# Shaping a nanobody against ribosomal protein L29

The target, 50S ribosomal protein L29 from Sharpea azabuensis: MSMIDCINHKNSKERRRAELMSEMNNDIEALWSMQMRLRKTEASSDILVMLSRAREQISIERRKIVAEMNKGANNK

The starting binder, a nanobody of 116 residues: QVQLQESGGGLVQAGGSLRLSCVASGRSISKDLVVWFRQAPGKERKFVAAIVLGVTAYAESVKGRFTISRDNAKNTVHLQMNSLKPEDTAVYYCHSIDFRTGEEYWGKGTQVTVSS

In silico complex, binder last:
């Protein structure tokens, strides 16, 4: 595997991670928008709480990925 | 075209069980908010259970008796109904809300009748 192939492989992994992070951010925004819409329509409070829990669950996964990125950034 | 198809309704004695299925076609509902509603004759449509991603919610009247689940490989959401009561008698509707666009889809409904 050449030096250029190693660099491209690393960049591919970073690209996939960035796409996952972008997807998570989009999902959080979509859940928030959905929750705002449903609050105006007298939706059950159980549904509204569930949407908040789903956003929290994604936030936890996002924090794990950021922590992994910070470890990789130290290159130790 | 997106379609939702419910199945699994029917007549059952009190204390019995039924399993409803909502199968989607035309798009993936893996990220949708999927809600089961029910409507008895002459009454307003009422929330029963919902699922989004891996998180669930239930109306108080069905907690511990009903379970909602999702099978993304089959693009299907299920409602397992145990310990059925006459007051559970209703038409059950599957409702799906597109995660990105907010576009809403409804099934035609499936009748559940619980005899005493």
């Amino acid at each position: 595997m050449s030096m250029i192939d190693c660099i491209n492989h690393k960049n591919s992994k970073e690209r996939r991670r960035a796409e996952l992070m972008s997807e998570m951010n989009n999902d959080i925004e979509a859940l928030w928008s959905m929750q705002m819409r449903l609050r105006k329509t007298e939706a059950s409070s159980d549904i509204l709480v569930m949407l908040s829990r789903a956003r929290e669950q994604i936030s936890i996964e996002r924090r794990k990925i950021v922590a992994e990125m910070n470890k990789g950034a130290n290159n130790k | 075209q997106v379609q939702l198809q419910e199945s699994g309704g029917g007549l059952v004695q009190a204390g019995g069980s039924l399993r409803l299925s909502c199968v989607a076609s035309g798009r993936s509902i893996s990220k949708d908010l999927v809600v089961w509603f029910r409507q008895a004759p002459g009454k307003e449509r009422k929330f029963v259970a919902a699922i989004v991603l891996g998180v669930t919610a239930y109306a108080e009247s069905v907690k511990g008796r009903f379970t909602i689940s999702r099978d993304n490989a089959k693009n299907t959401v299920h409602l397992q109904m145990n310990s059925l009561k006459p007051e559970d008698t209703a038409v059950y509707y599957c409702h799906s809300i597109d995660f990105r666009t907010g576009e809403e889809y409804w099934g035609k409904g499936t009748q559940v009748t619980v005899s005493s």

The site was almost entirely helical. Target residues L31, M34, L38, I47, M50 and L51 offered a hydrophobic surface, bordered by acidic E23, D27 and D46 and basic R37 and R53. All structures and binding outcomes here are computed predictions, and none comes from an assay.

Numbering is sequential along each chain and follows no antibody scheme. Every edit was made to the binder, and each variant was built on and compared with the current lead, initially the starting design.

## CDR2 and CDR3 on the helical face

V55L lengthened a CDR2 valine that rested against target M50, R53 and A54. In silico, affinity declined relative to the starting design. Leucine kept A54 and reached target Q57 but lost M50 and R53, suggesting that the longer side chain sat less snugly on the helix.

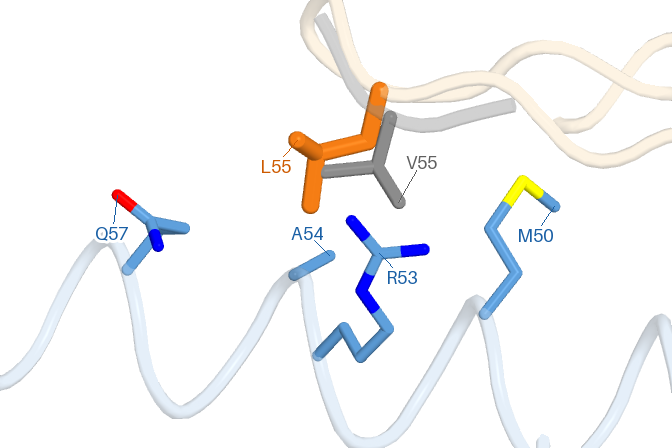
V55L with target M50, R53, A54 and Q57, showing the old side chain in gray, the new one in orange and target residues in blue. Only one of the repeated predictions is pictured each time, with dashes for its possible hydrogen bonds; some don't hold up in repeat predictions, and the text doesn't count them.

R100H replaced a CDR3 arginine that had no steady contact with the target. The target was predicted to find this variant a tighter partner, and it became the current lead. Histidine only grazed target A30 and R37, too little to explain the gain.

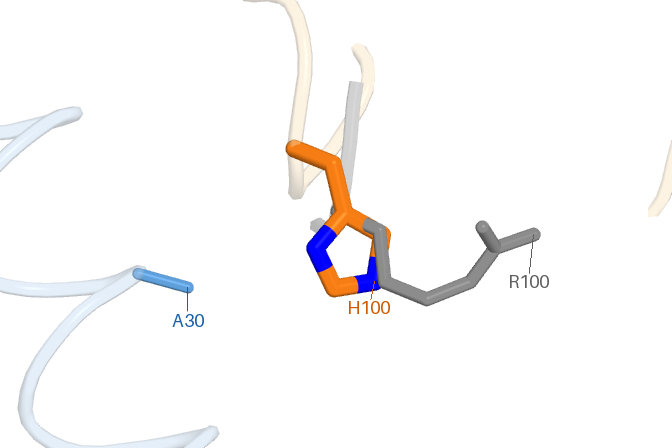
R100H beside target A30.

V55P+F99Y altered both the CDR2 valine and a CDR3 phenylalanine lying against target D27, A30, L31 and M34. The pair was expected to weaken the complex. Proline lost target M50 and tyrosine lost D27. Binder L53 and H100 gained contacts, but binder L33, V35 and F47 lost their packing on target M34, I47 and D46, respectively. Either edit could have been responsible.

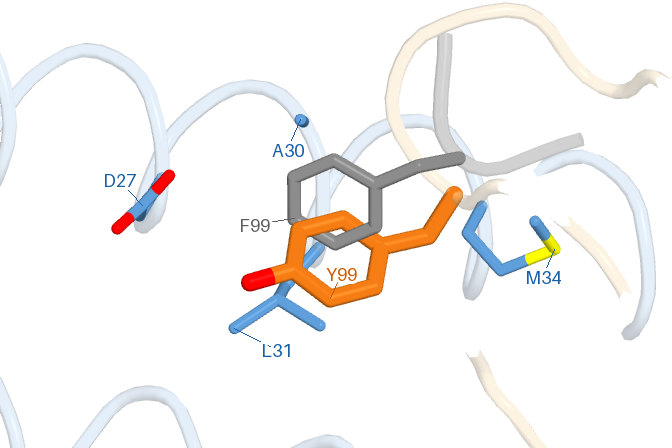
F99Y with target D27, A30, L31 and M34.

A57V enlarged a CDR2 alanine that touched target M50. Predicted binding fell steeply. Valine still touched M50 and added nothing, so its branched side chain was probably too bulky for the space.

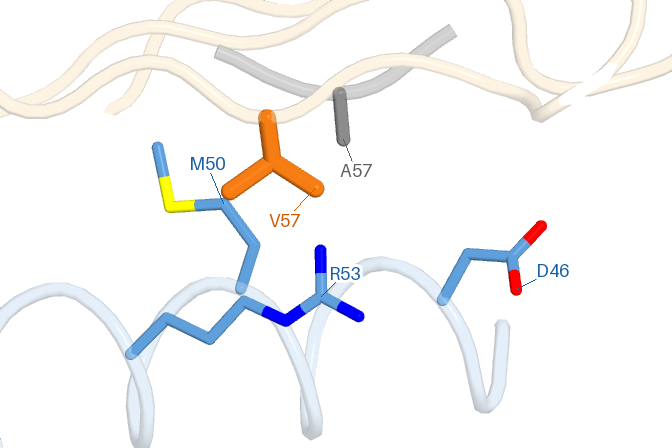
A57V with target D46, M50 and R53.

A57S gave the same alanine, still against target M50, a hydroxyl group. The prediction indicated little change in affinity, and alanine stayed. Serine kept M50 and hydrogen-bonded to the backbone of target D46, while binder K31 lost its salt bridge to target E23. Together, the two variants suggested that size mattered more than polarity here.

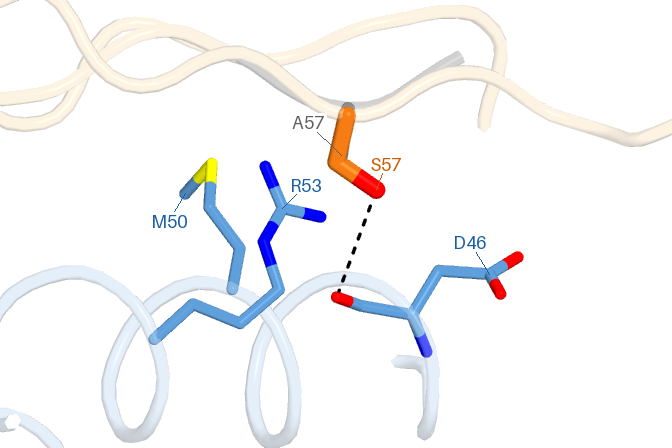
A57S with target D46, M50 and R53.

## CDR3 near target M34 and R37

D98N removed the charge from an aspartate that only brushed target M34 and R37. The modelled interface became much stronger, and this variant took over as the current lead. Asparagine itself made no steady contact. However, binder K31, L53 and I97 gained packing on target D27, I58 and M34, respectively, while binder V52 lost target L31. The benefit was probably indirect: a neutral, polar residue of similar shape may have let the loop settle differently.

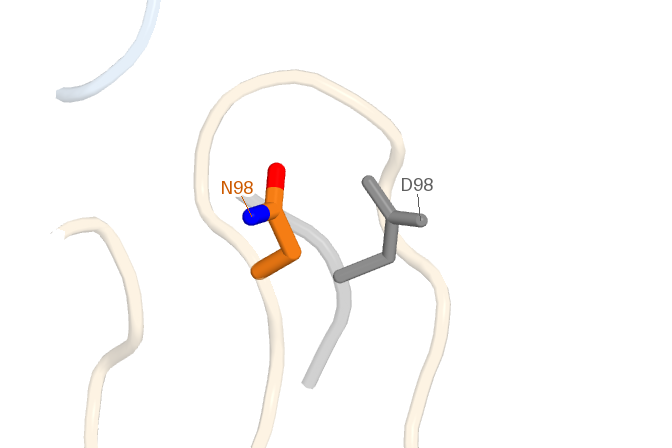
D98N in the binder, with no target residue close enough to be drawn.

G102P put a rigid ring in place of a glycine at the edge of target R37. Computed affinity dropped below that of the current lead. Proline remained marginal to R37, and although some contacts appeared elsewhere, the three gained with D98N disappeared. Its restricted backbone may have bent CDR3 unfavorably.

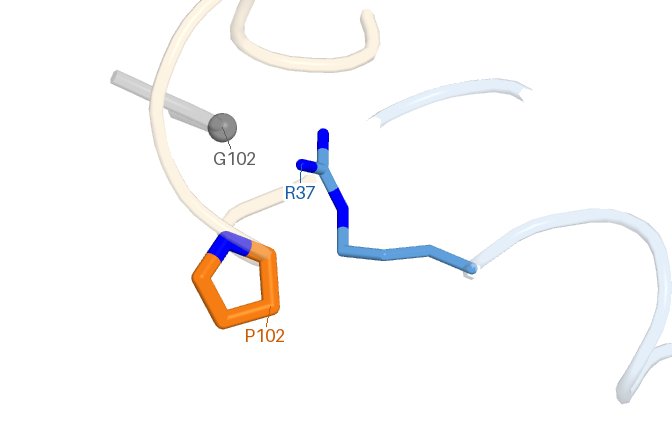
G102P beside target R37.

## CDR1 and the CDR2 backbone

S30I+L33I changed a CDR1 serine with no steady contact and a leucine that lay against target M34. The model predicted a tighter partner, and both edits were carried forward in the current lead. Binder I30 also made no steady contact, whereas I33 packed against target L51. A better hydrophobic fit at position 33 was plausible, but neither edit was tested alone.

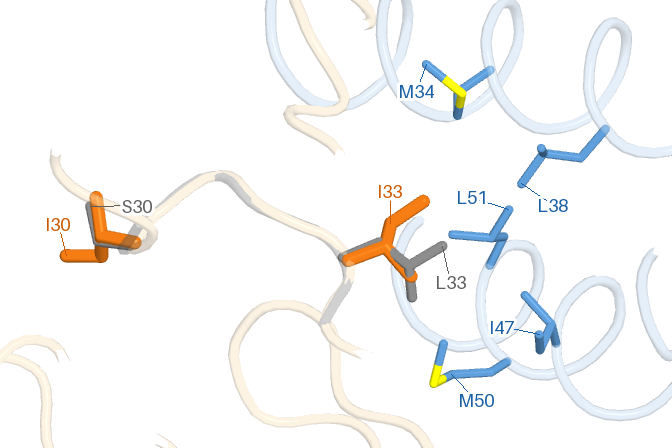
S30I+L33I with target M34, L38, I47, M50 and L51.

I51P replaced a CDR2 isoleucine that scarcely reached target M50. It was expected to weaken the complex severely. The faint contact persisted, so the likelier cause lay within the binder, where proline would remove a backbone hydrogen-bond donor and could distort the strand.

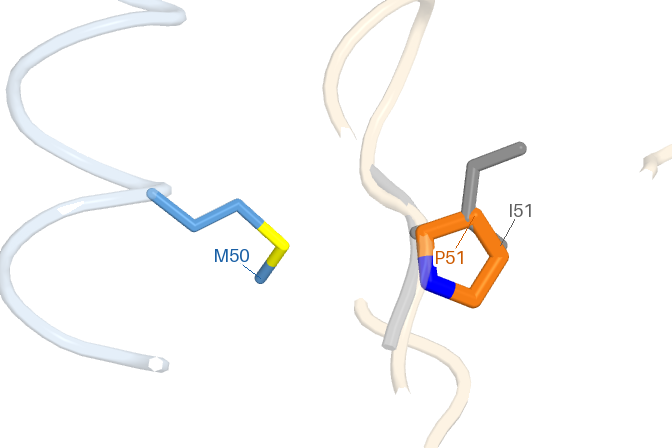
I51P beside target M50.

## The polar rim

T56S+T101E edited two threonines: binder T56 hydrogen-bonded through the backbone to target R53, and T101 grazed target R37. Predicted binding stayed about level, and neither edit was kept. Serine preserved the hydrogen bond, as might be expected of a backbone interaction. The new glutamate had no steady partner, though binder E104 formed a salt bridge with target R37.

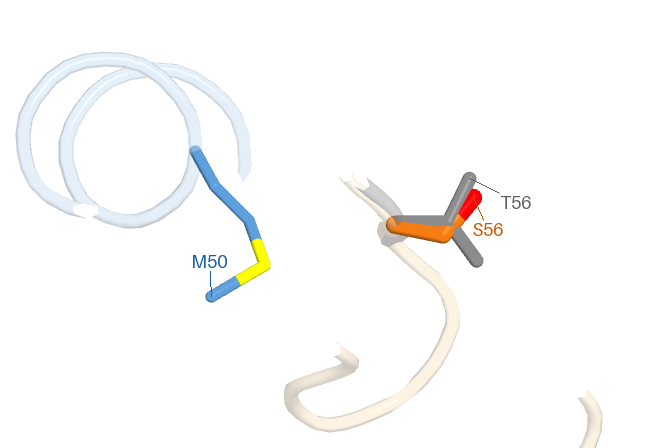
T56S near target M50.

H100K replaced the histidine, which in the current lead packed against target N26 and A30 and hydrogen-bonded to D27. The calculation suggested essentially unchanged affinity, so histidine remained. Lysine formed a salt bridge with D27 but gave up the packing, perhaps an even trade.

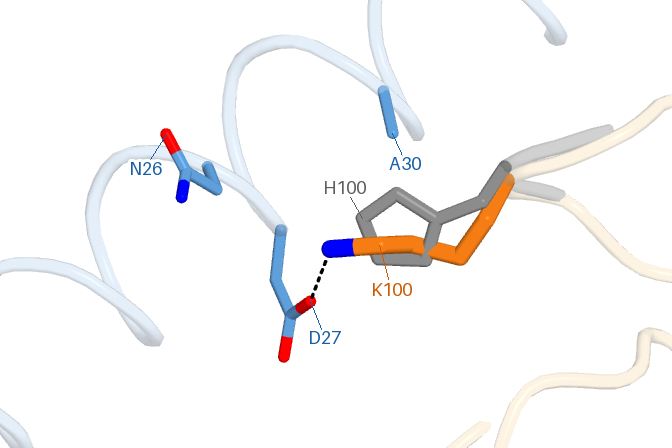
H100K with target N26, D27 and A30.

G102I added a hydrophobic side chain to the glycine, now in faint contact with target M34 and R37. Modelled interface strength was about the same, and the edit was set aside. Isoleucine packed on both residues, and binder I33 also reached M34, without evident benefit. This tolerance of bulk suggested that proline's difficulty had been its backbone constraint.

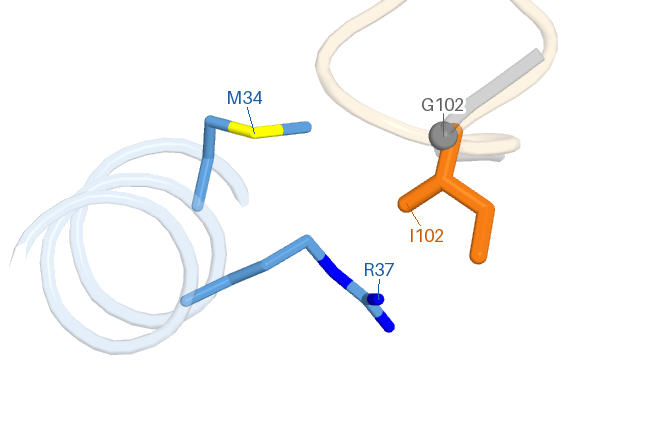
G102I with target M34 and R37.

K31R+H100R placed arginines at two positions facing the acidic patch. Binder K31 formed salt bridges with target E23 and D27, while H100 contacted target N26, D27 and A30. In silico, affinity was on par with the current lead, which was retained. R31 kept lysine's contacts, and R100 formed salt bridges to both acids and a hydrogen bond to the E23 backbone. Exposed salt bridges often yield little because water competes for the charges. Histidine's earlier advantage over arginine may also have depended on the surrounding sequence.

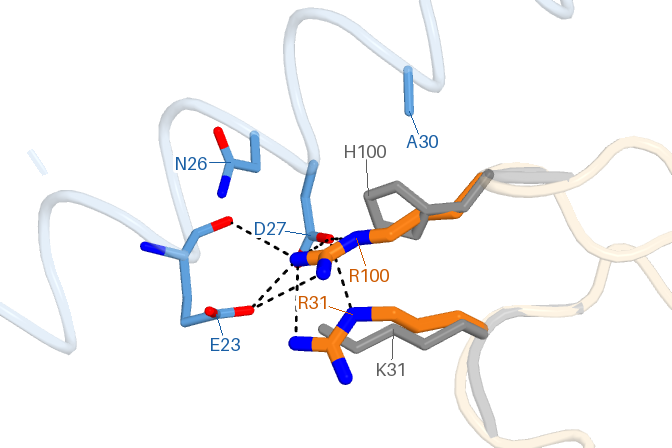
K31R+H100R with target E23, N26, D27 and A30.

## In and around the hydrophobic patch

N98I made a hydrophobic residue of the asparagine, which lightly touched target M34. The model predicted a far looser partner. It could not place the binder with confidence, so no new contacts could be assigned. Since asparagine outperformed both aspartate and isoleucine, the loop seemed to favor a neutral, polar side chain here.

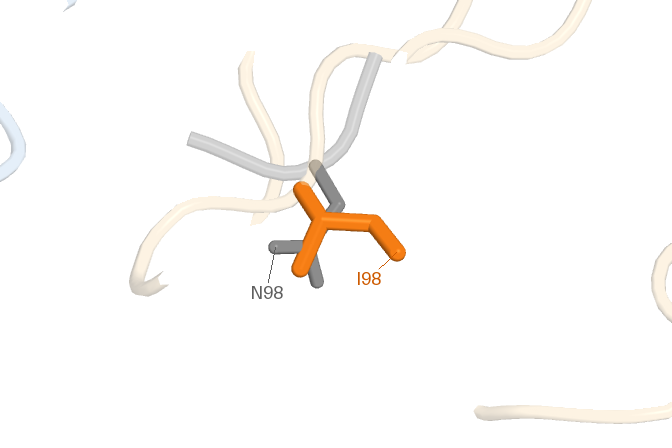
N98I in the binder, with no target residue near enough to be shown.

I33F introduced an aromatic ring where CDR1 isoleucine met target L51. The complex was expected to be much weaker. Phenylalanine packed on target I47 and M50 instead, while binder V35 lost target I47 and framework F47 lost target S44 and D46. The ring probably crowded its neighbors away from the target.

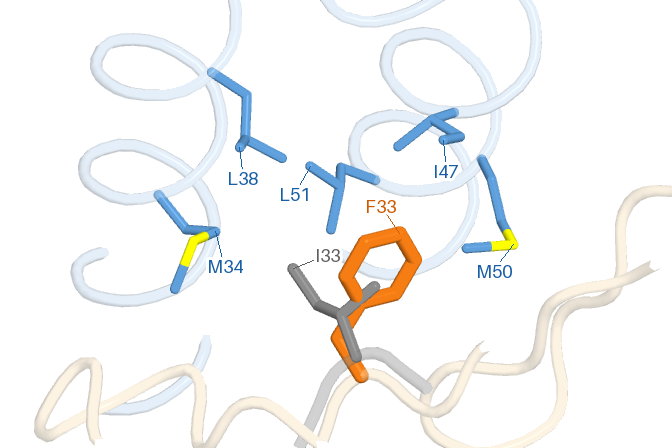
I33F with target M34, L38, I47, M50 and L51.

I51V shortened the CDR2 isoleucine on the fringe of target M50. Predicted binding stayed flat, and isoleucine was kept. Valine made the same faint contact and, unlike proline, presumably preserved the strand.

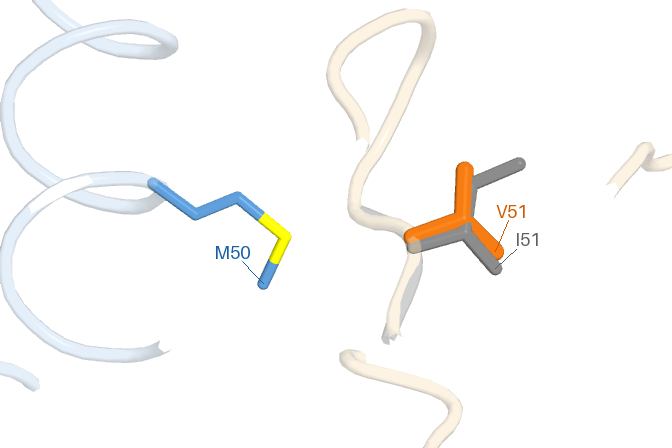
I51V beside target M50.

Y58L replaced a CDR2 tyrosine that just reached target D46. The computation pointed to little effect on affinity, and the current lead stood. Leucine was equally peripheral, suggesting that the ring contributed little.

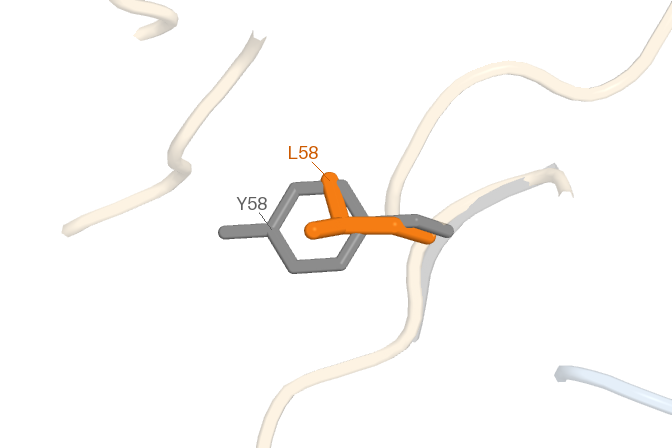
Y58L in the binder, with no target residue within drawing range.

V35A+A50V shrank a CDR1 valine touching target I47 and enlarged a CDR2 alanine touching target M50. The modelled interface weakened sharply. The binder shifted position, and although V50 still met M50, A35 had no steady contact. Binder F47 lost target S44 and I47, and binder A57 lost target D46. A gap at position 35, crowding at 50, or both could have been the cause.

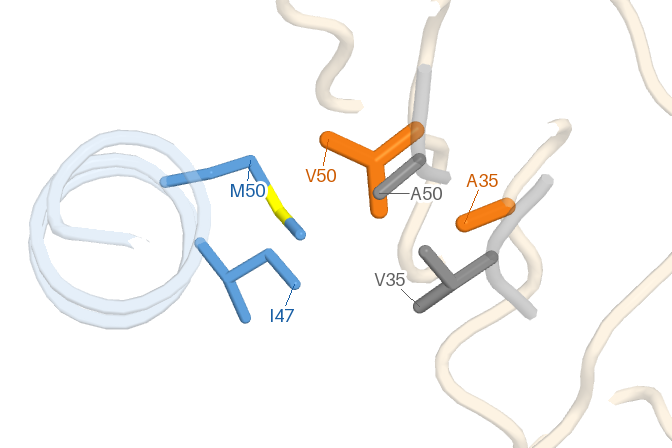
V35A+A50V with target I47 and M50.

## What this target wants from a binder

The best design carried S30I+L33I+D98N+R100H. It had a confidently modelled interface and was predicted to bind far better than the starting design.

Its sequence: QVQLQESGGGLVQAGGSLRLSCVASGRSIIKDIVVWFRQAPGKERKFVAAIVLGVTAYAESVKGRFTISRDNAKNTVHLQMNSLKPEDTAVYYCHSINFHTGEEYWGKGTQVTVSS

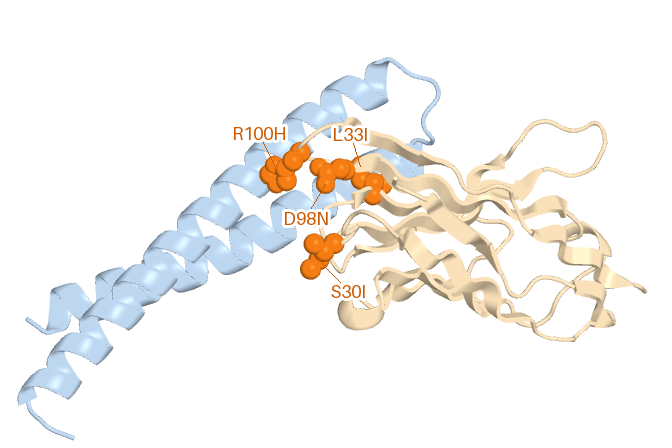
The final complex, with the target in pale blue, the binder in pale orange and side chains that differ from the start as orange spheres.

The predictions favored closely fitted hydrophobic packing. Binder I33, V35 and F47 covered target L51 and I47, while binder A50, V52, V55 and A57 surrounded target M50, and binder L53 reached target I58. In CDR3, I97 met target M34 and F99 lay across target D27, A30, L31 and M34. Valine was preferred at binder position 55, alanine or serine at 57, and an aliphatic residue at 33.

At the rim, the predictions favored neutral, polar asparagine at binder position 98. They accepted lysine or arginine at 31 and, in the later variants, histidine, lysine or arginine at 100, facing the target's acidic patch. Position 56 held target R53 through a backbone hydrogen bond with either threonine or serine.

The changes the predictions argued against were extra bulk at binder positions 33, 55 or 57, proline at 51 or 102, isoleucine at 98, and the pairs V55P+F99Y and V35A+A50V. Additional salt bridges or peripheral packing did not in themselves improve predicted binding.